The target is pyridoxamine 5'-phosphate oxidase from Micrococcales, or possibly one domain of it.

Target sequence: MSSQTHATADQLDTIRSIMKSTRIAMLTTIEASGALHSHPMTVQEADFDGDCWFLASDTADAVQQLQAHPHVNVSYSGSSQWLSLAGTAEVVRDQAKKSELWGSFTDVWFEGGETDPSIVLIHVKADSAQYWESPGKVATLVGVVAAKVTGDEPKTGSSESVTV

Starting minibinder sequence: SDFEQMPEDLYILLPMPEFGGVMRRLLRKVGGSDEMGDKLVDFMRDRPEQFREKMSSAEAMRAFFREMFPPEVAERMHDFFMEWLQ

Modelled complex:
Amino acid sequence: MSSQTHATADQLDTIRSIMKSTRIAMLTTIEASGALHSHPMTVQEADFDGDCWFLASDTADAVQQLQAHPHVNVSYSGSSQWLSLAGTAEVVRDQAKKSELWGSFTDVWFEGGETDPSIVLIHVKADSAQYWESPGKVATLVGVVAAKVTGDEPKTGSSESVTV
Amino acid sequence: SDFEQMPEDLYILLPMPEFGGVMRRLLRKVGGSDEMGDKLVDFMRDRPEQFREKMSSAEAMRAFFREMFPPEVAERMHDFFMEWLQ
Repeated sequence: MSSQTHATADQLDTIRSIMKSTRIAMLTTIEASGALHSHPMTVQEADFDGDCWFLASDTADAVQQLQAHPHVNVSYSGSSQWLSLAGTAEVVRDQAKKSELWGSFTDVWFEGGETDPSIVLIHVKADSAQYWESPGKVATLVGVVAAKVTGDEPKTGSSESVTV
Repeated sequence: SDFEQMPEDLYILLPMPEFGGVMRRLLRKVGGSDEMGDKLVDFMRDRPEQFREKMSSAEAMRAFFREMFPPEVAERMHDFFMEWLQ
């Protein structure tokens, strides 16, 4: 029972909604030099409960980097919703999990198919999540900054940080 | 909407070296050819505003694929993208 004991059911539902509405996420890894690099990753449809999963070639820069430095960020960006997950990543070789996540898009992306041993899972264990939402059709970001500065809860957009 | 975001997702992927190969594989999977995959990628590169317009709804996307591809291929392409939006 890691960091998820801090997120409420409503907060988890919001995180899941952002993930489901986003097909491409950015995975940020640390190079040996200390530089941060971000890699586009296809979002896998899974019920978020503190973990997220990606498929990648075992020769991908992201895979090499996260094996040396496992602290990562995963960001999801849409037109009115944003999510930032901070956590640790590992490479997993699990055919059953790979088959569970394999879909039509991944099938065309990875020529060798779901049994190709060079295609690995990236498993991210989220330690914390922060998300931002714009209210309705009125996309005002001022409310988020104003709430932080004044301590009041404006009725415009919201920003929340939770331990997952 | 999903149709507003989907072209942007594809444009994020377009610069990746493997994208041309991915589109060729998609076209082969639905009964088309590598040349059809290349044609789609060229359209995306050459006519980005038109591509977004063509992909702006399920109806527009179906019509677009019917303009580009033989009927059977076009229908399977439409079905693939409708599945991906889910």

All structures and effects on binding described here are computational predictions, not measurements.

## Candidate 1: D9→N and F19→W

In the binder's first helix, D9 forms a salt bridge with target R23 and touches I24, while F19 in the second helix rests against target W109. The predicted effect of D9→N with F19→W is strongly unfavorable for binding. N9 only grazes the target. W19 reaches target F105 as well as W109, but binder L13 and V22 each lose hydrophobic contact, suggesting that the larger ring displaces its neighbors. The starting design remains the running best.

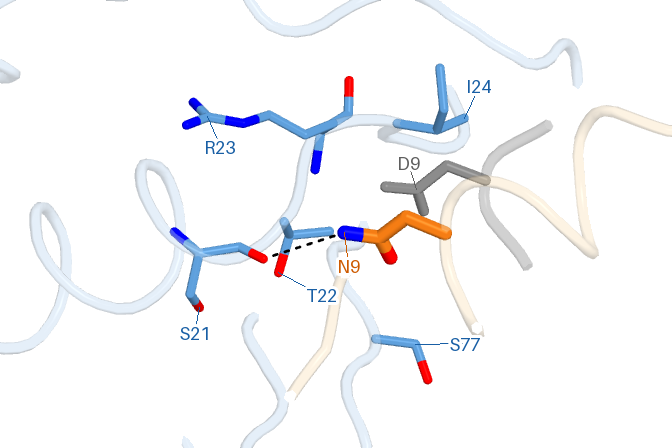
D9→N beside target T22, R23 and I24, with the old side chain gray, the new one orange and target residues blue. Here and below, any dashes link polar atoms that lie close in one sampled model; the description keeps to bonds found in a majority of the models.

## Candidate 2: I12→E and E83→K

Binder I12, in the first helix, brushes target I24 and P40; E83, in the sixth, brushes target S104. The net prediction for the pair is much poorer binding. K83 finds no stable partner, and binder W84 slips off target R23. E12 brings a charge close to the hydrophobic target I24, a plausible cost.

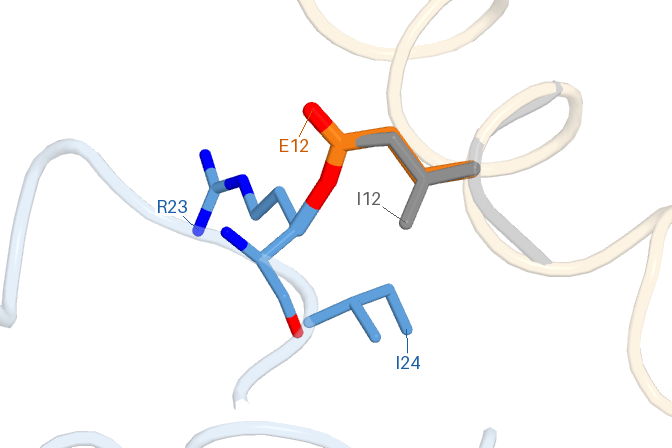
I12→E near target R23 and I24, with the old binder superposed on the new pose.

## Candidate 3: L13→A and R25→Q

Binder L13, in the first helix, lies against target I24 and W109. R25, in the second, hydrogen-bonds to the backbone of target V108 and W109 and forms a salt bridge with E111. In the model, these mutations appear to impair binding severely. The binder cannot be placed reliably, perhaps because hydrophobic bulk and a charged anchor disappear together.

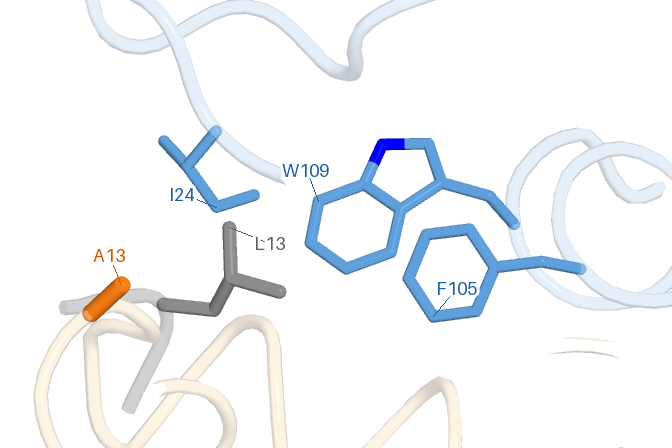
L13→A near target I24, F105 and W109, with the variant superposed on the earlier pose.

## Candidate 4: D2→N and L26→Q

Binder D2, in the N-terminal loop, skims target R23, and L26 in the second helix contacts target V108. Bearing both mutations, the binder is predicted to bind less strongly. N2 stays peripheral, binder W84 gains a backbone hydrogen bond to target R23, and binder D9 loses its salt bridge. Q26 still meets target V108, but a polar amide probably suits that valine less well than leucine does.

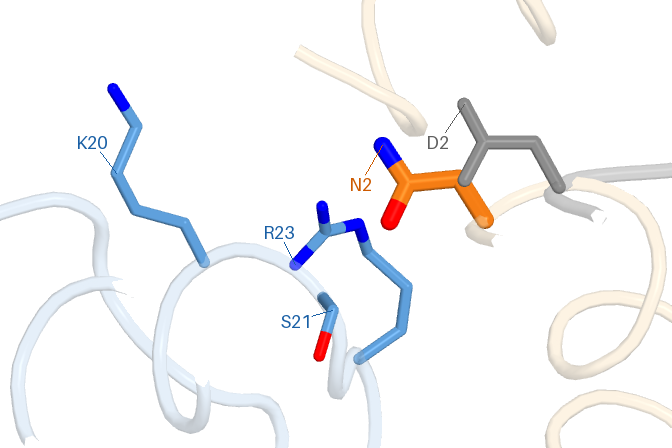
D2→N beside target K20, S21 and R23.

## Candidate 5: R25→T and L26→W

These adjacent binder residues normally hold target V108, with R25 also engaging W109 and E111. Their computed effect once mutated is highly unfavorable, and no trustworthy complex emerges. Threonine is probably too short to replace arginine's bonds, and tryptophan may crowd the space beside target V108.

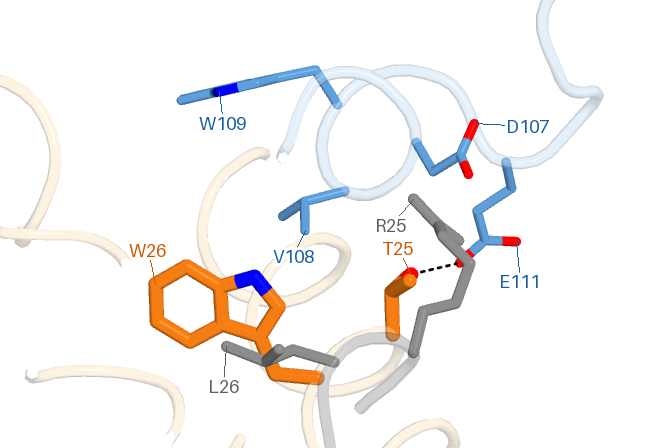
R25→T and L26→W near target D107, V108, W109 and E111.

## Candidate 6: Q5→L and R25→W

Binder Q5, early in the first helix, has only glancing contact with target R23, whereas R25 bonds to the target's backbone and E111. The overall forecast is far poorer binding, with the binder's position uncertain. Tryptophan offers bulk but no positive charge, which suggests that size alone cannot replace arginine.

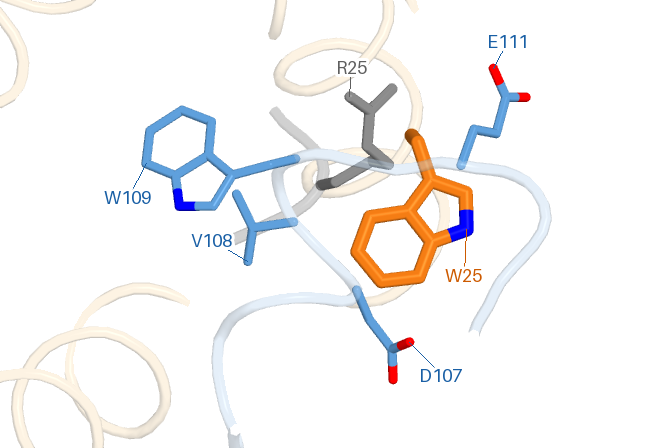
R25→W near target D107, V108, W109 and E111.

## Candidate 7: D9→Q and K29→Y

Both original binder residues form salt bridges, D9 with target R23 and K29, in the second helix, with target D107. The mutations appear to impair predicted binding. Q9 still lies against target R23 and I24, while Y29 meets target V108, which binder V22 no longer touches. Binder W84 gains a backbone hydrogen bond to target R23, but the new contacts seemingly do not repay the lost charge pairs.

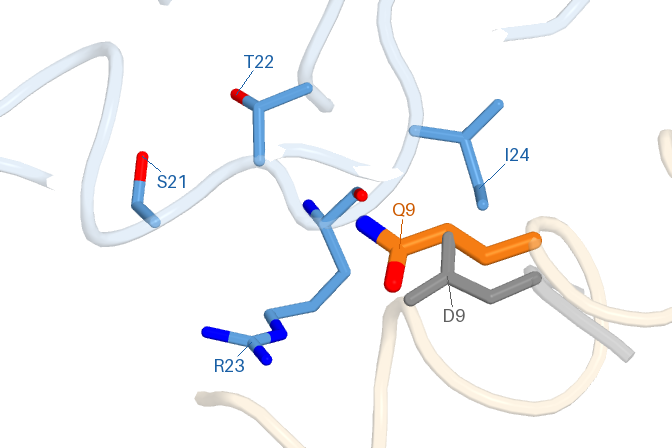
D9→Q beside target S21, T22, R23 and I24.

## Candidate 8: R25→S and F80→Y

Binder F80, in the sixth helix, sits against target S104, F105 and V108, and R25 holds the neighboring stretch through E111. With both mutated, the binder is expected to bind much less strongly, and its placement is unresolved. Serine lacks arginine's reach and charge, and tyrosine may push a hydroxyl into a largely nonpolar contact.

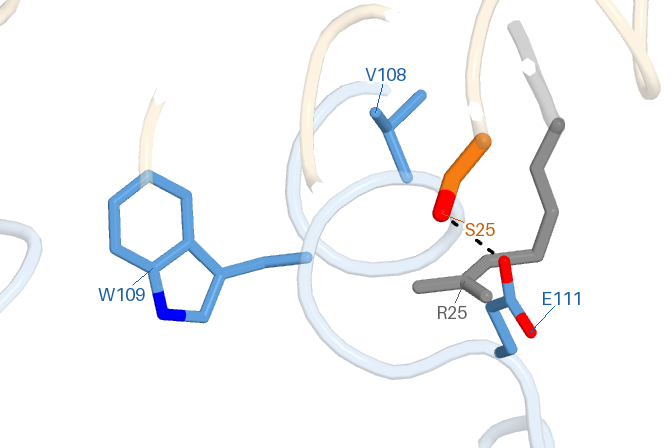
R25→S near target V108, W109 and E111.

## Candidate 9: D2→N and L85→Y

Binder D2 and L85, near opposite ends of the chain, both lightly touch target R23. The predicted effect is favorable for binding, and this candidate becomes the running best. Y85 settles against target R23, while N2 brushes K20 and S21. Binder Q5 now contacts target T22, and binder D9 trades its salt bridge for hydrogen bonds to T22 and the R23 backbone. An aromatic ring suits arginine's long, flat-ended side chain. Since D2→N also appears in the weaker candidate 4, Y85 is the likelier contributor, although neither mutation is tested alone.

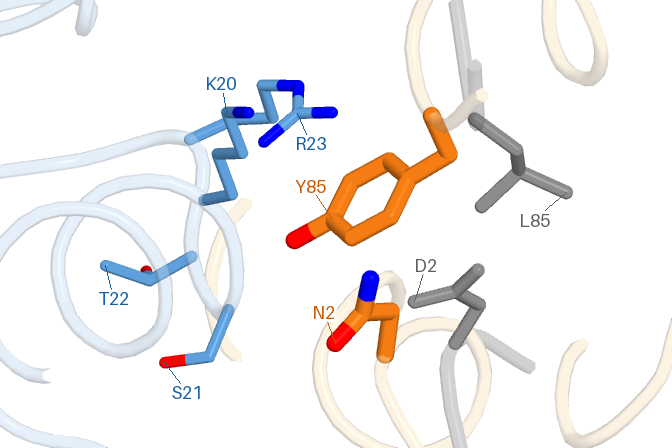
L85→Y and D2→N beside target K20, S21, T22 and R23.

## Candidate 10: L13→I and R25→V

In the running best, binder L13 contributes hydrophobic contact and R25 still grips target V108, W109 and E111. The computed result of mutating both is much poorer binding, without a dependable docking geometry. Valine cannot form arginine's polar bonds, and the branching of isoleucine may fit the first helix less well.

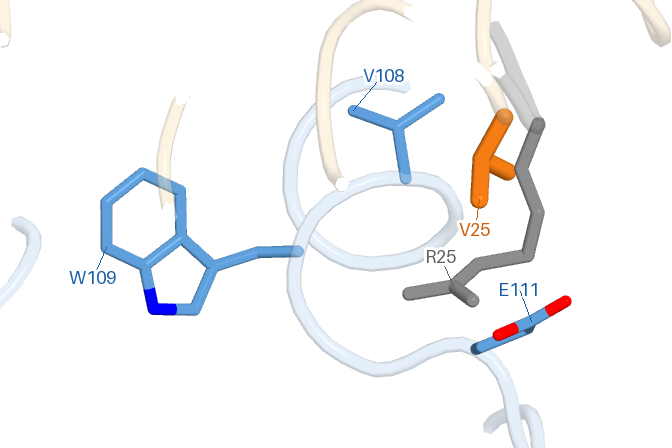
R25→V near target V108, W109 and E111.

## Candidate 11: L13→Q and E83→K

Binder L13 faces the target's hydrophobic surface, while E83 just reaches target E45 and S104. The pair appears to weaken modelled binding sharply, leaving the arrangement of the complex in doubt. Because E83 is marginal, a polar glutamine in leucine's nonpolar site is the more likely cause.

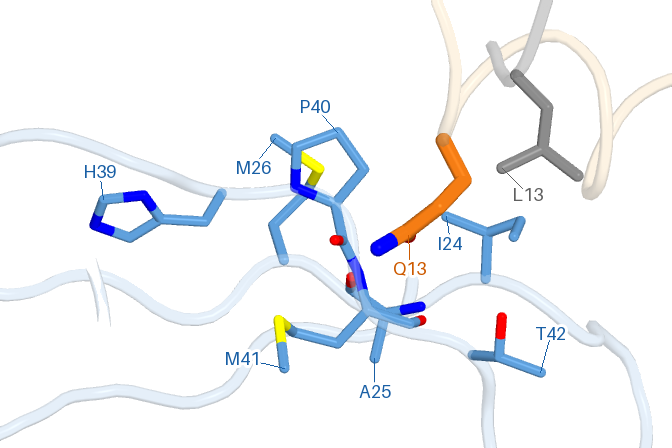
L13→Q near target I24, M26 and P40, with the variant superposed on the earlier pose.

## Candidate 12: F19→Y and R25→Q

Binder F19 now only skims target W109, beside the bonds that R25 makes to the target's backbone and E111. Carrying these mutations, the binder is predicted to bind far less strongly. Y19 rests on target W109. Q25 keeps a hydrogen bond to the target V108 backbone and touches E111, but loses the salt bridge and the W109 bond, so a neutral amide seems only a partial substitute. Binder M16 and W84 gain contacts, while binder Q5 and D9 lose their hold on target T22.

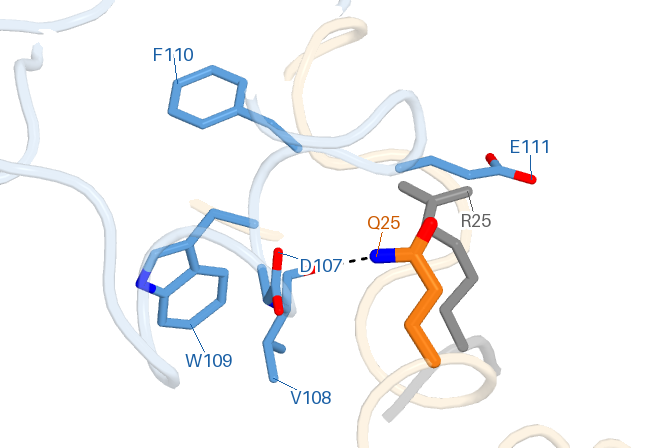
R25→Q beside target V108, W109 and E111.

## Candidate 13: I12→M and V22→A

Binder I12 lies against target I24 and P40, and V22, in the second helix, against target V108 and W109. The modelled effect is favorable, making this the running best. M12 contacts target I24 and M26, A22 retains target W109, and binder F19 closes onto that tryptophan. Flexible methionine may follow the hydrophobic strand surface better, and alanine may let the helix sit closer, but their contributions cannot be separated.

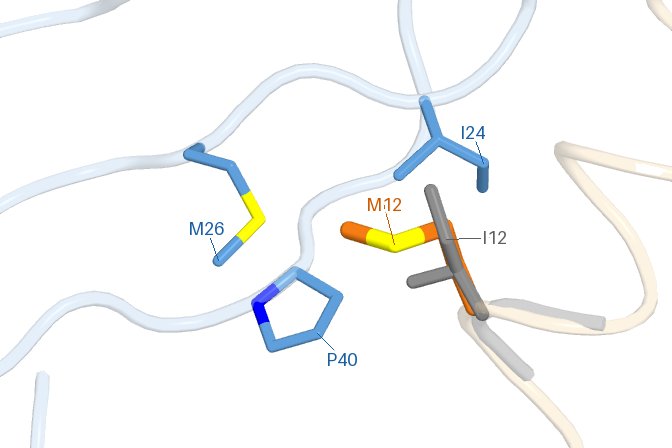
I12→M beside target I24, M26 and P40.

## Candidate 14: A22→N and R25→V

Binder A22 touches target W109, about a helical turn from where R25 bonds to the target's backbone and E111. Taken together, the mutations give much poorer predicted binding. N22 still touches target W109 and V25 touches E111, but the hydrogen bonds and salt bridge of R25 are gone, the probable main cost. Binder N2 gains a bond to the target S21 backbone, while binder Q5 and D9 loosen from target T22 and R23.

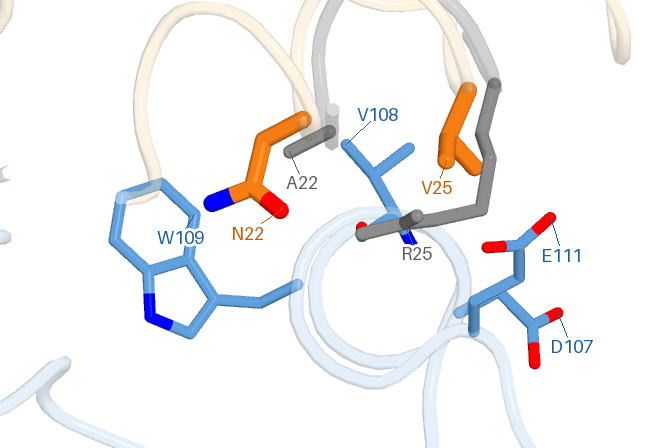
R25→V and A22→N beside target D107, V108, W109 and E111.

## Candidate 15: E83→K and W84→Q

In the sixth helix, binder E83 grazes target S104, while W84 lies against target R23 and F105 and makes a backbone hydrogen bond with R23. These mutations appear to impair binding in the prediction. K83 remains marginal, and Q84 hydrogen-bonds to target S104 instead. That bond probably cannot replace a broad ring bridging separate parts of the target.

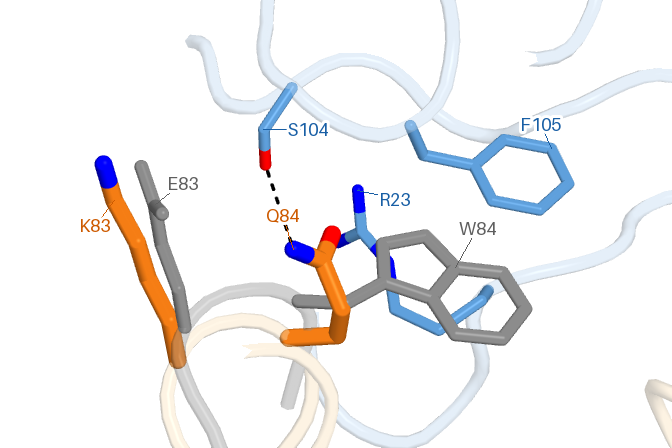
W84→Q and E83→K near target R23, S104 and F105.

## Candidate 16: L13→R and F80→L

Binder L13 contacts target I24, F105 and W109, and F80 contacts target S104, F105 and V108. With both substitutions, the binder is expected to bind much less strongly and has no well-defined placement. Arginine would put a charge among hydrophobic side chains, while leucine may cover less surface than phenylalanine.

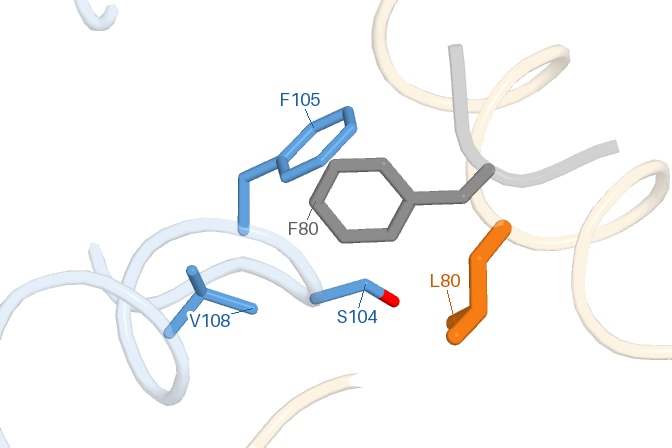
F80→L near target S104, F105 and V108.

## What the target favors

The best design overall is candidate 13, which carries D2→N, I12→M, V22→A and L85→Y. It has a confidently modelled interface and is predicted to bind far better than the start.

Final sequence: SNFEQMPEDLYMLLPMPEFGGAMRRLLRKVGGSDEMGDKLVDFMRDRPEQFREKMSSAEAMRAFFREMFPPEVAERMHDFFMEWYQ

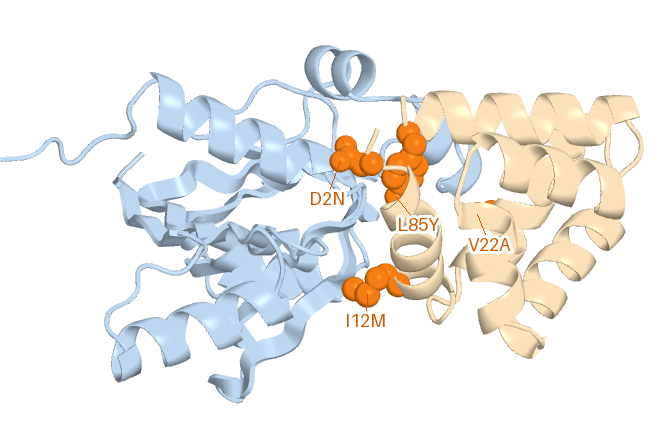
The final complex, with the target pale blue, the binder pale orange and side chains that differ from the start as orange spheres.

The predictions favor nonpolar cover for target I24, M26, F105, V108 and W109. The binder supplies this with methionine at 12 and 16, leucine at 13 and 26, phenylalanine at 19 and 80, and a small alanine at 22. Aromatic rings at binder positions 84 and 85 suit target R23, with W84 also reaching F105.

Among polar contacts, the predictions most consistently favor binder R25, whose length and charge engage both target E111 and the backbone of V108 and W109. Binder K29 complements target D107, and binder D9 hydrogen-bonds to target T22 and the R23 backbone, although its original salt bridge seems dispensable.

Because every candidate pairs its mutations, individual assignments remain inferences. Even so, the predictions argue against replacing binder R25 or L13, placing charged or polar side chains on the hydrophobic patch, and giving up the aromatic rings of binder F80 and W84.